Mutations in a minibinder against a Shinella phage tail assembly protein

The target is a phage tail assembly protein from Shinella sp., or possibly one domain of it.

Target sequence: MEDFSLIPDKFDPSSGVTESPPAVTDSLAMPAIDRQAAVAWARSLLFPLKVDGRWLRKVTLQHPAQGDIDDYASGELKSLRDVLCRLTGLHPDTIRALKWPDSEALHLAFKDVLPSFIVEEIESHG

Starting binder sequence: QRWRSFTPEERALLFFFLMYIARYNVEGYRELYERLRDLYEEIKEEGGGEEYISFADWEEYFAEAEDDEDWSFEDFAAERSELLDRVLRKARA

Computed backbone of the complex, before any changes:
Amino acid sequence: MEDFSLIPDKFDPSSGVTESPPAVTDSLAMPAIDRQAAVAWARSLLFPLKVDGRWLRKVTLQHPAQGDIDDYASGELKSLRDVLCRLTGLHPDTIRALKWPDSEALHLAFKDVLPSFIVEEIESHG
Amino acid sequence: QRWRSFTPEERALLFFFLMYIARYNVEGYRELYERLRDLYEEIKEEGGGEEYISFADWEEYFAEAEDDEDWSFEDFAAERSELLDRVLRKARA
């Protein structure tokens, strides 16, 4: 597994994943985590979309968890667009259909929830 | 006020308010409604915005919105208070 991650250099250097591999310890229990959605931003669309026969009137954006950032760094999420789709629950085609004033507002909110090192990549021609 | 002096966001807000006020006959917005209606008719004559959403689609939109617990016109307007102020200033001429 790769030793580097999107975890910034401000952490002590470490050689890998945040949890020990379970390879030699069968008794190590994985914690049960009840994940809670945390809405970072929500806004009514100025230009509503009809998606699958229903009106999309409001878009919500969740705060990313560490795992979402890790999935981007590992390439499981191939692009920031894929991260945005996960955090909004919207299909990529729906994101592409947003009229620009709504898309611009969403993307500004998206930048506000991303770690600073990713925002710096976007602002340096991302 | 000429239609082309409005930004795309201001036009969207004008359409939204016009359709909402017309559907619900909102008290206190009568003067704004009449002014927005004049601007809307000017838009139609100039060919602006006609592919956006039909009146029938707006009627369906608001009928569905009545059953949406998470949406309200008051929240929509509060989210855009600065834009609304700008629209009202432009529409007042």

All structures and outcomes described here are computed predictions, judged at the binding interface, rather than measurements.

Step 1 makes A65T in helix 3 of the binder, and the variant underperforms in silico relative to the parent, the best design at that point. The parent's A65 rests against target R57. With threonine, the model cannot place the binder reliably, so the new contacts are unknown. A larger, beta-branched side chain may crowd the arginine or suit the helix less well. The starting design remains the parent.

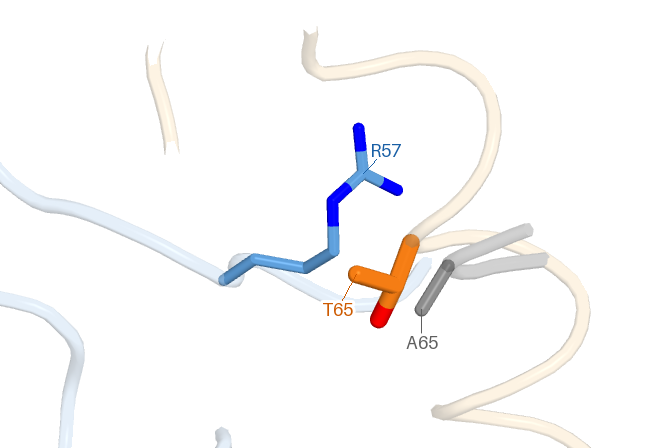
A65T beside target R57, with the old side chain in gray, the new one in orange and target residues in blue. Here and below, any dashes link polar atoms that lie close in one sampled model; the text counts only contacts that most of the models share.

Step 2 combines W58T and E60Y, both in helix 3, and underperforms the parent. Binder W58 lies against target P48, while binder E60 forms a salt bridge with target K50 and touches target W55. Threonine offers proline much less surface, and tyrosine lacks the charge that pairs with lysine. No dependable complex is predicted, and either mutation could be responsible. Neither is kept.

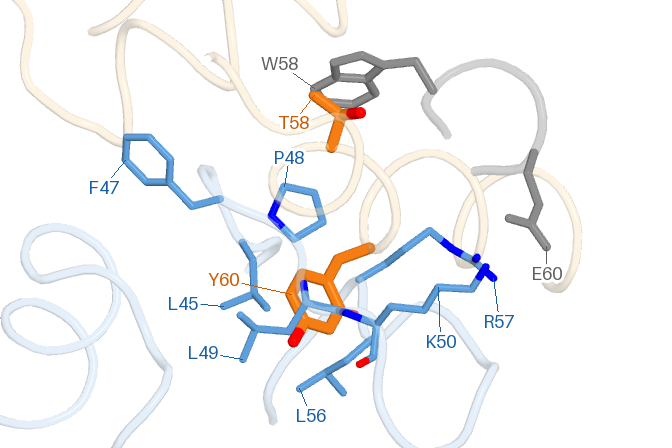
W58T and E60Y superposed on the parent's pose, with target residues including P48, K50 and R57.

In step 3, E64H underperforms and is discarded. Binder E64, in helix 3, hydrogen-bonds to the backbone of target W55, leans against that residue and forms a salt bridge with target R57. The variant's binding mode is uncertain. Histidine can make hydrogen bonds but has no negative charge, so it probably cannot take on all of these roles.

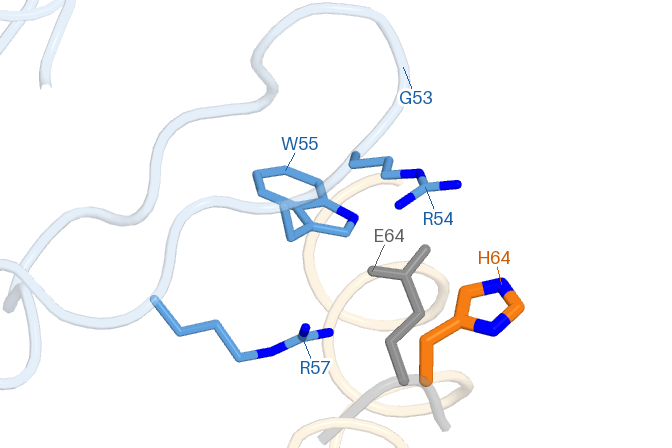
E64H with target G53, R54, W55 and R57.

Step 4 tests A65D, which underperforms in silico and is set aside. An acid next to target R57 might seem favorable, yet the alanine's close contact gives way to a complex that cannot be modelled with confidence. Binder E64 and D68 already pair with this arginine, and aspartate favors helices less than alanine does. Together with A65T, the result suggests that the position suits a small, helix-forming residue.

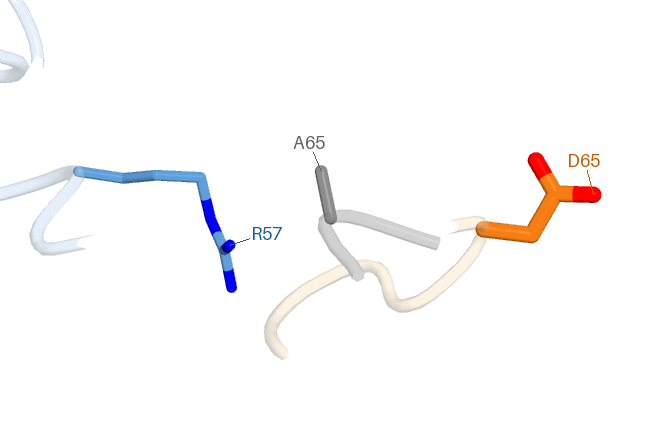
A65D overlaid on the parent's pose, next to target R57.

The loop mutation Y52D, in step 5, underperforms the parent. Binder Y52 covers target F47 and P48 and hydrogen-bonds to the F47 backbone. The variant has no well-defined placement. A short, charged side chain is plausibly a poor substitute for an aromatic ring on this nonpolar patch, and the tyrosine stays.

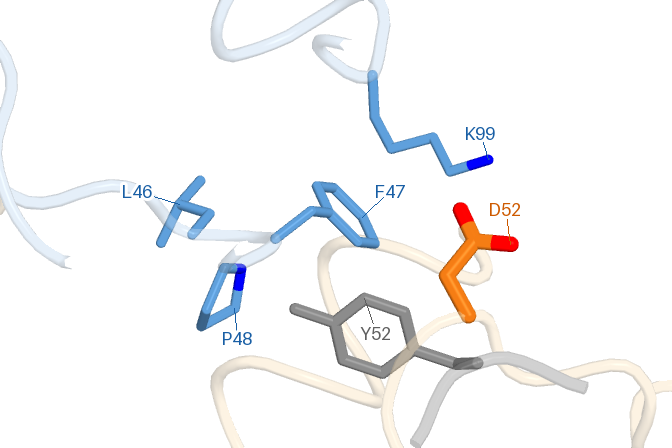
Y52D superposed on the parent's pose, with target L46, F47, P48 and K99.

Step 6 pairs E60W with F76H, and the variant underperforms. Tryptophan removes the charge that binder E60 presents to target K50. In helix 4, histidine puts a smaller, more polar ring where binder F76 meets target S44 and L46. The prediction does not settle on a bound arrangement, and the two effects cannot be separated. The parent is unchanged.

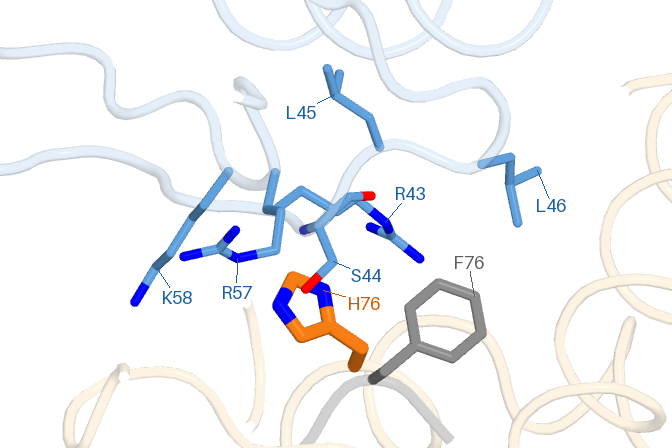
F76H overlaid on the parent's pose, with target residues including R43, S44 and L46.

Step 7 introduces I53M, which outperforms the parent in silico. Binder I53 sits in the loop before helix 3 and touches target P48 and W55, and methionine touches the same residues. The contacts therefore do not explain the gain, although a flexible, unbranched side chain may fit more snugly against the proline and indole rings. This variant becomes the parent.

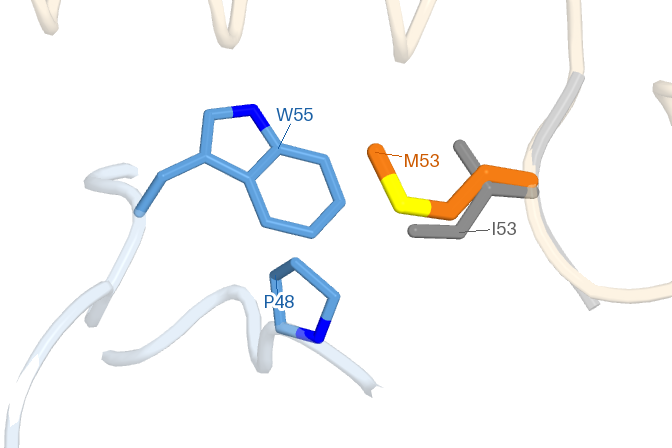
I53M with target P48 and W55.

With A12E and E79K together, step 8 underperforms by a wide margin. Binder A12, in helix 1, contacts target L46 and F47. Binder E79, in helix 4, lies along target R43 and hydrogen-bonds to both the backbone and side chain of target S44. No reliable complex emerges. An acid beside nonpolar residues and a lysine beside an arginine are both plausible liabilities, and both mutations are dropped.

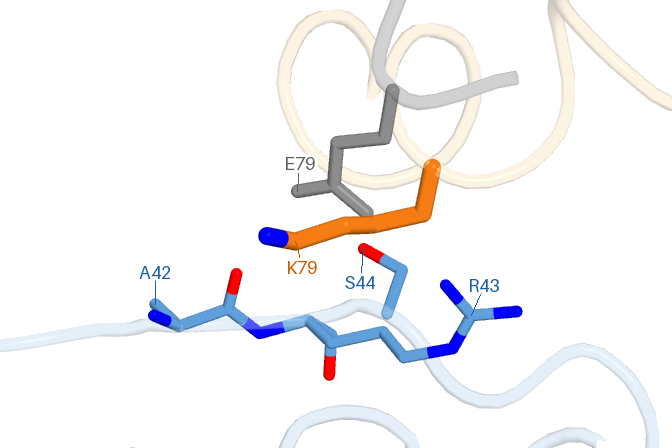
E79K superposed on the parent's pose, with target A42, R43 and S44.

In step 9, E79V performs on a par with the parent. Valine touches target R43 and S44 but cannot reproduce the glutamate's hydrogen bonds. Elsewhere, binder R80 gains a hydrogen bond to the backbone of target L45, and binder E60 gains one to target W55. Binder E9 shifts from target L46 and P101 to F47, and binder A12 leaves L46. These gains and losses may roughly cancel, and E79 is retained.

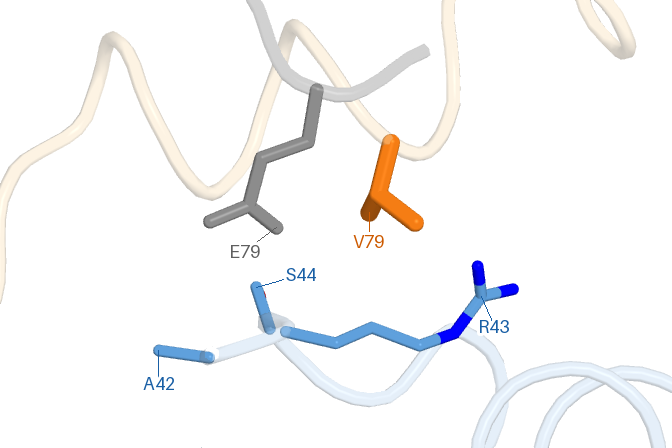
E79V with target A42, R43 and S44.

Step 10, which combines E60M and D68F, strongly underperforms in silico. In the parent, binder E60 forms a salt bridge with target K50, and binder D68, in the loop after helix 3, forms another with target R57. Both replacements are nonpolar, and the binder's position becomes uncertain. Lost charge pairing is a likely cause, though neither site can be singled out. The pair is not carried forward.

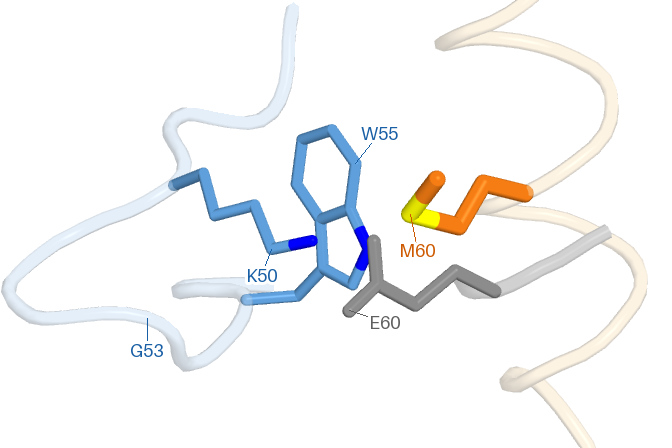
E60M with target K50, G53 and W55.

Step 11 makes A12Y and W71F, and the result underperforms the parent. Binder Y12 keeps the alanine's contacts with target L46 and F47, reaches P48 and hydrogen-bonds to the L46 backbone. However, the loop residue W71 rests against target R57, which the smaller F71 only grazes. Also lost are the salt bridge from binder E64 to R57, the backbone hydrogen bond from binder D70 to target K58, and the contact of binder L13 with L46. A loosening around R57 may outweigh the tyrosine's additions, but neither mutation is isolated, and neither is kept.

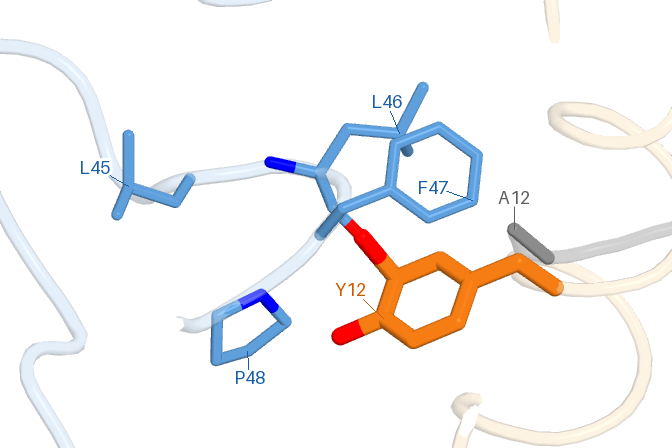
A12Y with target L45, L46, F47 and P48.

In step 12, E64D with R80L underperforms severely and is discarded. Aspartate keeps the charge of binder E64 but may be too short to engage both target W55 and R57. In helix 4, binder R80 touches target L46 and hydrogen-bonds to the S44 backbone, despite lying near the like charge of target R43. Leucine removes that repulsion along with the side chain's ability to form hydrogen bonds. Without a trustworthy model of the complex, the cause remains open.

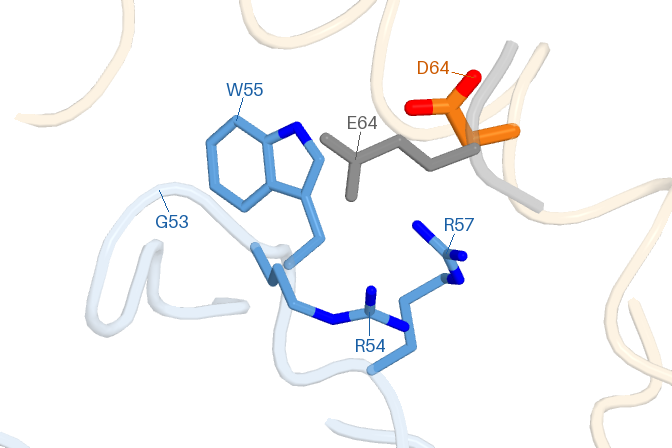
E64D with target G53, R54, W55 and R57.

Step 13 joins E60S to E79D and falls far short of the parent in silico. Serine cannot replace the salt bridge from binder E60 to target K50 and offers little surface to target W55. Aspartate shortens the acid facing target R43 and S44. The binding mode is unresolved, and neither mutation is adopted. Every variant lacking E60 has underperformed, although always in the company of another mutation.

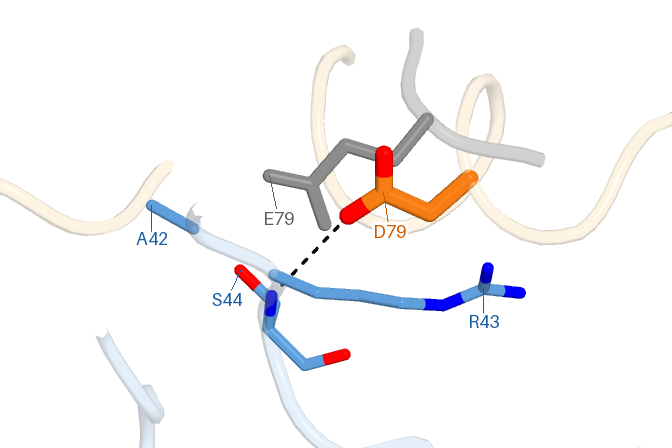
E79D with target A42, R43 and S44.

R80Y, in step 14, roughly matches the parent. Tyrosine preserves the hydrogen bond to the backbone of target S44 and the contact with L46. It also lies against target R43 and S44, and hydrogen-bonds to R43 where the binder's arginine brought a like charge. Meanwhile binder A12 and F76 lose touch with L46, which may offset the local benefit. The parent stays as it is.

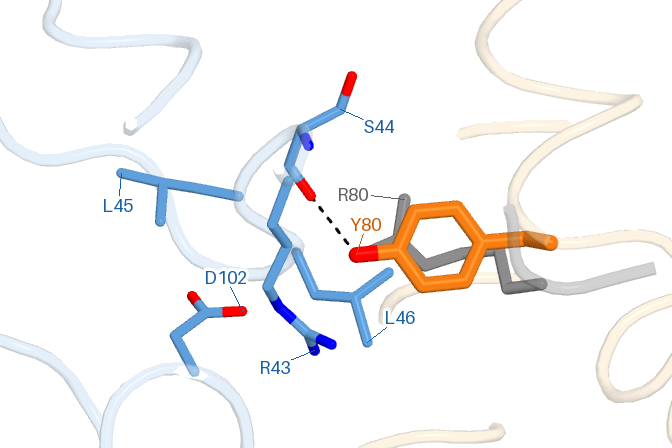
R80Y with target R43, S44, L45, L46 and D102.

In step 15, W71D underperforms by a large margin and is rejected. The indole of binder W71 lies against target R57, whereas the aspartate variant cannot be positioned with any certainty. As at position 65, another acid is no help near this arginine. The result is consistent with R57 favoring a broad aromatic surface here, and the tryptophan may also support the binder's own loop.

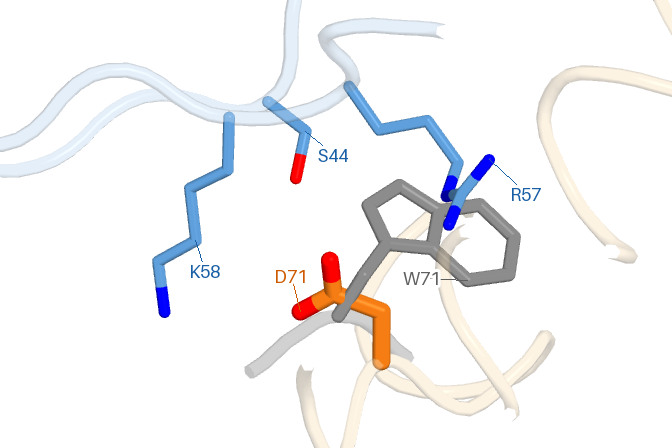
W71D overlaid on the parent's pose, with target S44, R57 and K58.

Step 16 brings together E79D and R80H, and outperforms the parent in silico. Binder D79 keeps the hydrogen bonds to the backbone and side chain of target S44 but no longer lies along R43. Binder H80 keeps the hydrogen bond to the S44 backbone and the contact with target L46, although binder F76 loses its own contact with L46. A mostly neutral histidine may relieve repulsion from R43, but this step cannot divide the credit. Both mutations pass into the new parent.

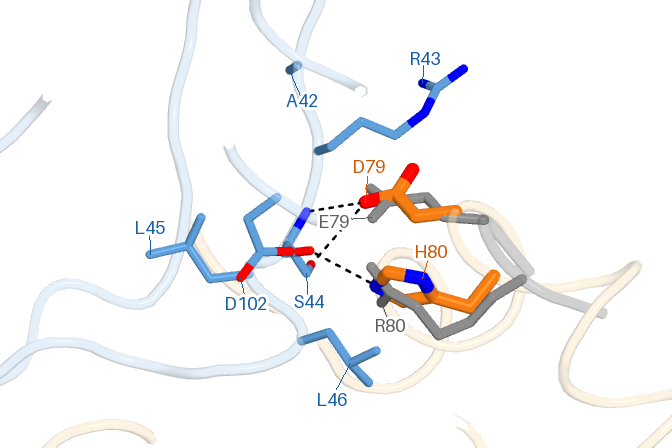
E79D and R80H with target residues including R43, S44 and L46.

Step 17 applies the reversion D79E, which underperforms the parent. Glutamate makes the same kinds of hydrogen bond to target S44 and adds contact with R43 and S44, so the contacts alone do not account for the decline. The comparison does show that aspartate is favored when H80 is present, perhaps because the shorter side chain holds S44 with less flexibility. It also hints that E60S was the costlier mutation in step 13, though the backgrounds differ. D79 is kept.

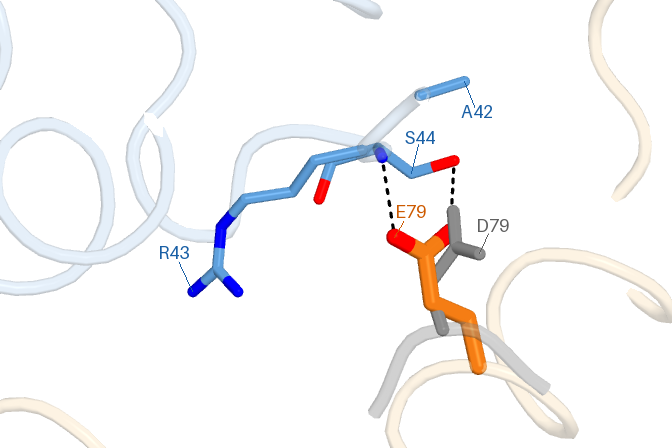
D79E with target A42, R43 and S44.

In step 18, L13Y with D68Q greatly underperforms in silico. Binder Y13, in helix 1, touches target L46 as the leucine does, and binder L83 gains contact there. Binder Q68 still meets target R57 but cannot form a salt bridge. In addition, binder E64 loses its salt bridge to R57 and its hydrogen bond to the backbone of target W55, and binder E60 slips off W55. The losses cluster along helix 3, pointing toward D68Q without clearing L13Y. Neither is retained.

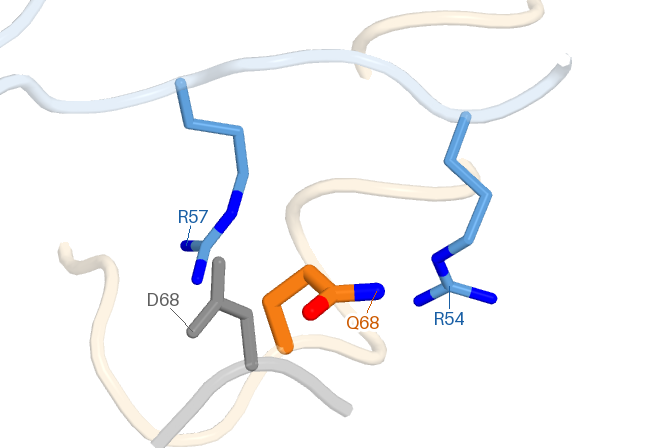
D68Q with target R54 and R57.

Step 19 makes A12Q, which outperforms the parent and is carried forward. Glutamine maintains the alanine's contacts with target L46 and F47 and adds a hydrogen bond to the L46 backbone. The gain plausibly comes from a neutral amide reaching a backbone group that alanine cannot. Tyrosine also bonds to this backbone in step 11, but it and glutamate were tested only alongside other mutations, so their individual effects are unknown.

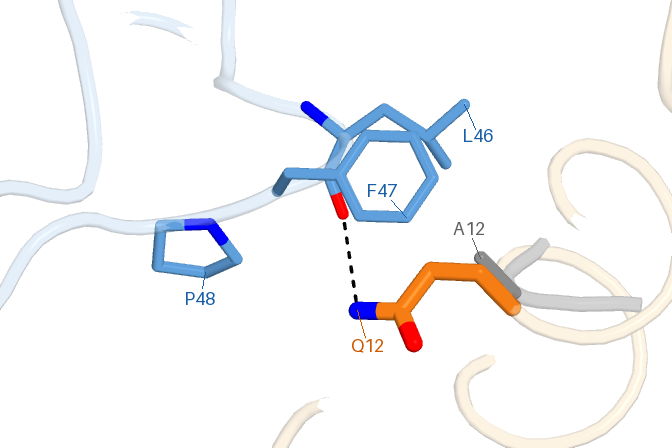
A12Q with target L46, F47 and P48.

The best design overall is the product of step 19, carrying A12Q, I53M, E79D and R80H. It far outperforms the starting design in silico, and its interface is predicted with confidence.

Final binder sequence: QRWRSFTPEERQLLFFFLMYIARYNVEGYRELYERLRDLYEEIKEEGGGEEYMSFADWEEYFAEAEDDEDWSFEDFAADHSELLDRVLRKARA

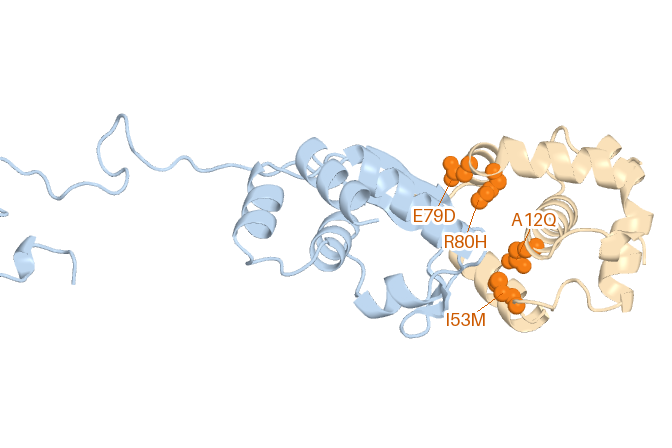
The final complex, with the target in pale blue, the binder in pale orange and side chains that differ from the start as orange spheres.

The predictions favor a binder that covers the target's nonpolar L46, F47, P48 and W55 while pairing acids with its K50 and R57. Binder Y52, M53 and Y61 supply aromatic or flexible nonpolar surface around P48, and L13 meets L46. Binder E60 pairs with K50, and E64 and D68 pair with R57, which is also flanked by the small A65 and the large aromatic W71. Along the target's S44 to L46 stretch, the models favor hydrogen-bonding side chains: a neutral glutamine at binder position 12 and a short aspartate at 79, accompanied by histidine at 80.

The predictions disfavor threonine or aspartate at binder position 65, aspartate in place of Y52 or W71, and histidine in place of E64. Removing the charge at 60 or 68, or shortening the acid at 64, also appears unfavorable, although that evidence comes only from paired mutations. Positions 79 and 80 are more tolerant, accepting valine and tyrosine respectively with little change, but the region around target R57 offers no such latitude among the variants tested.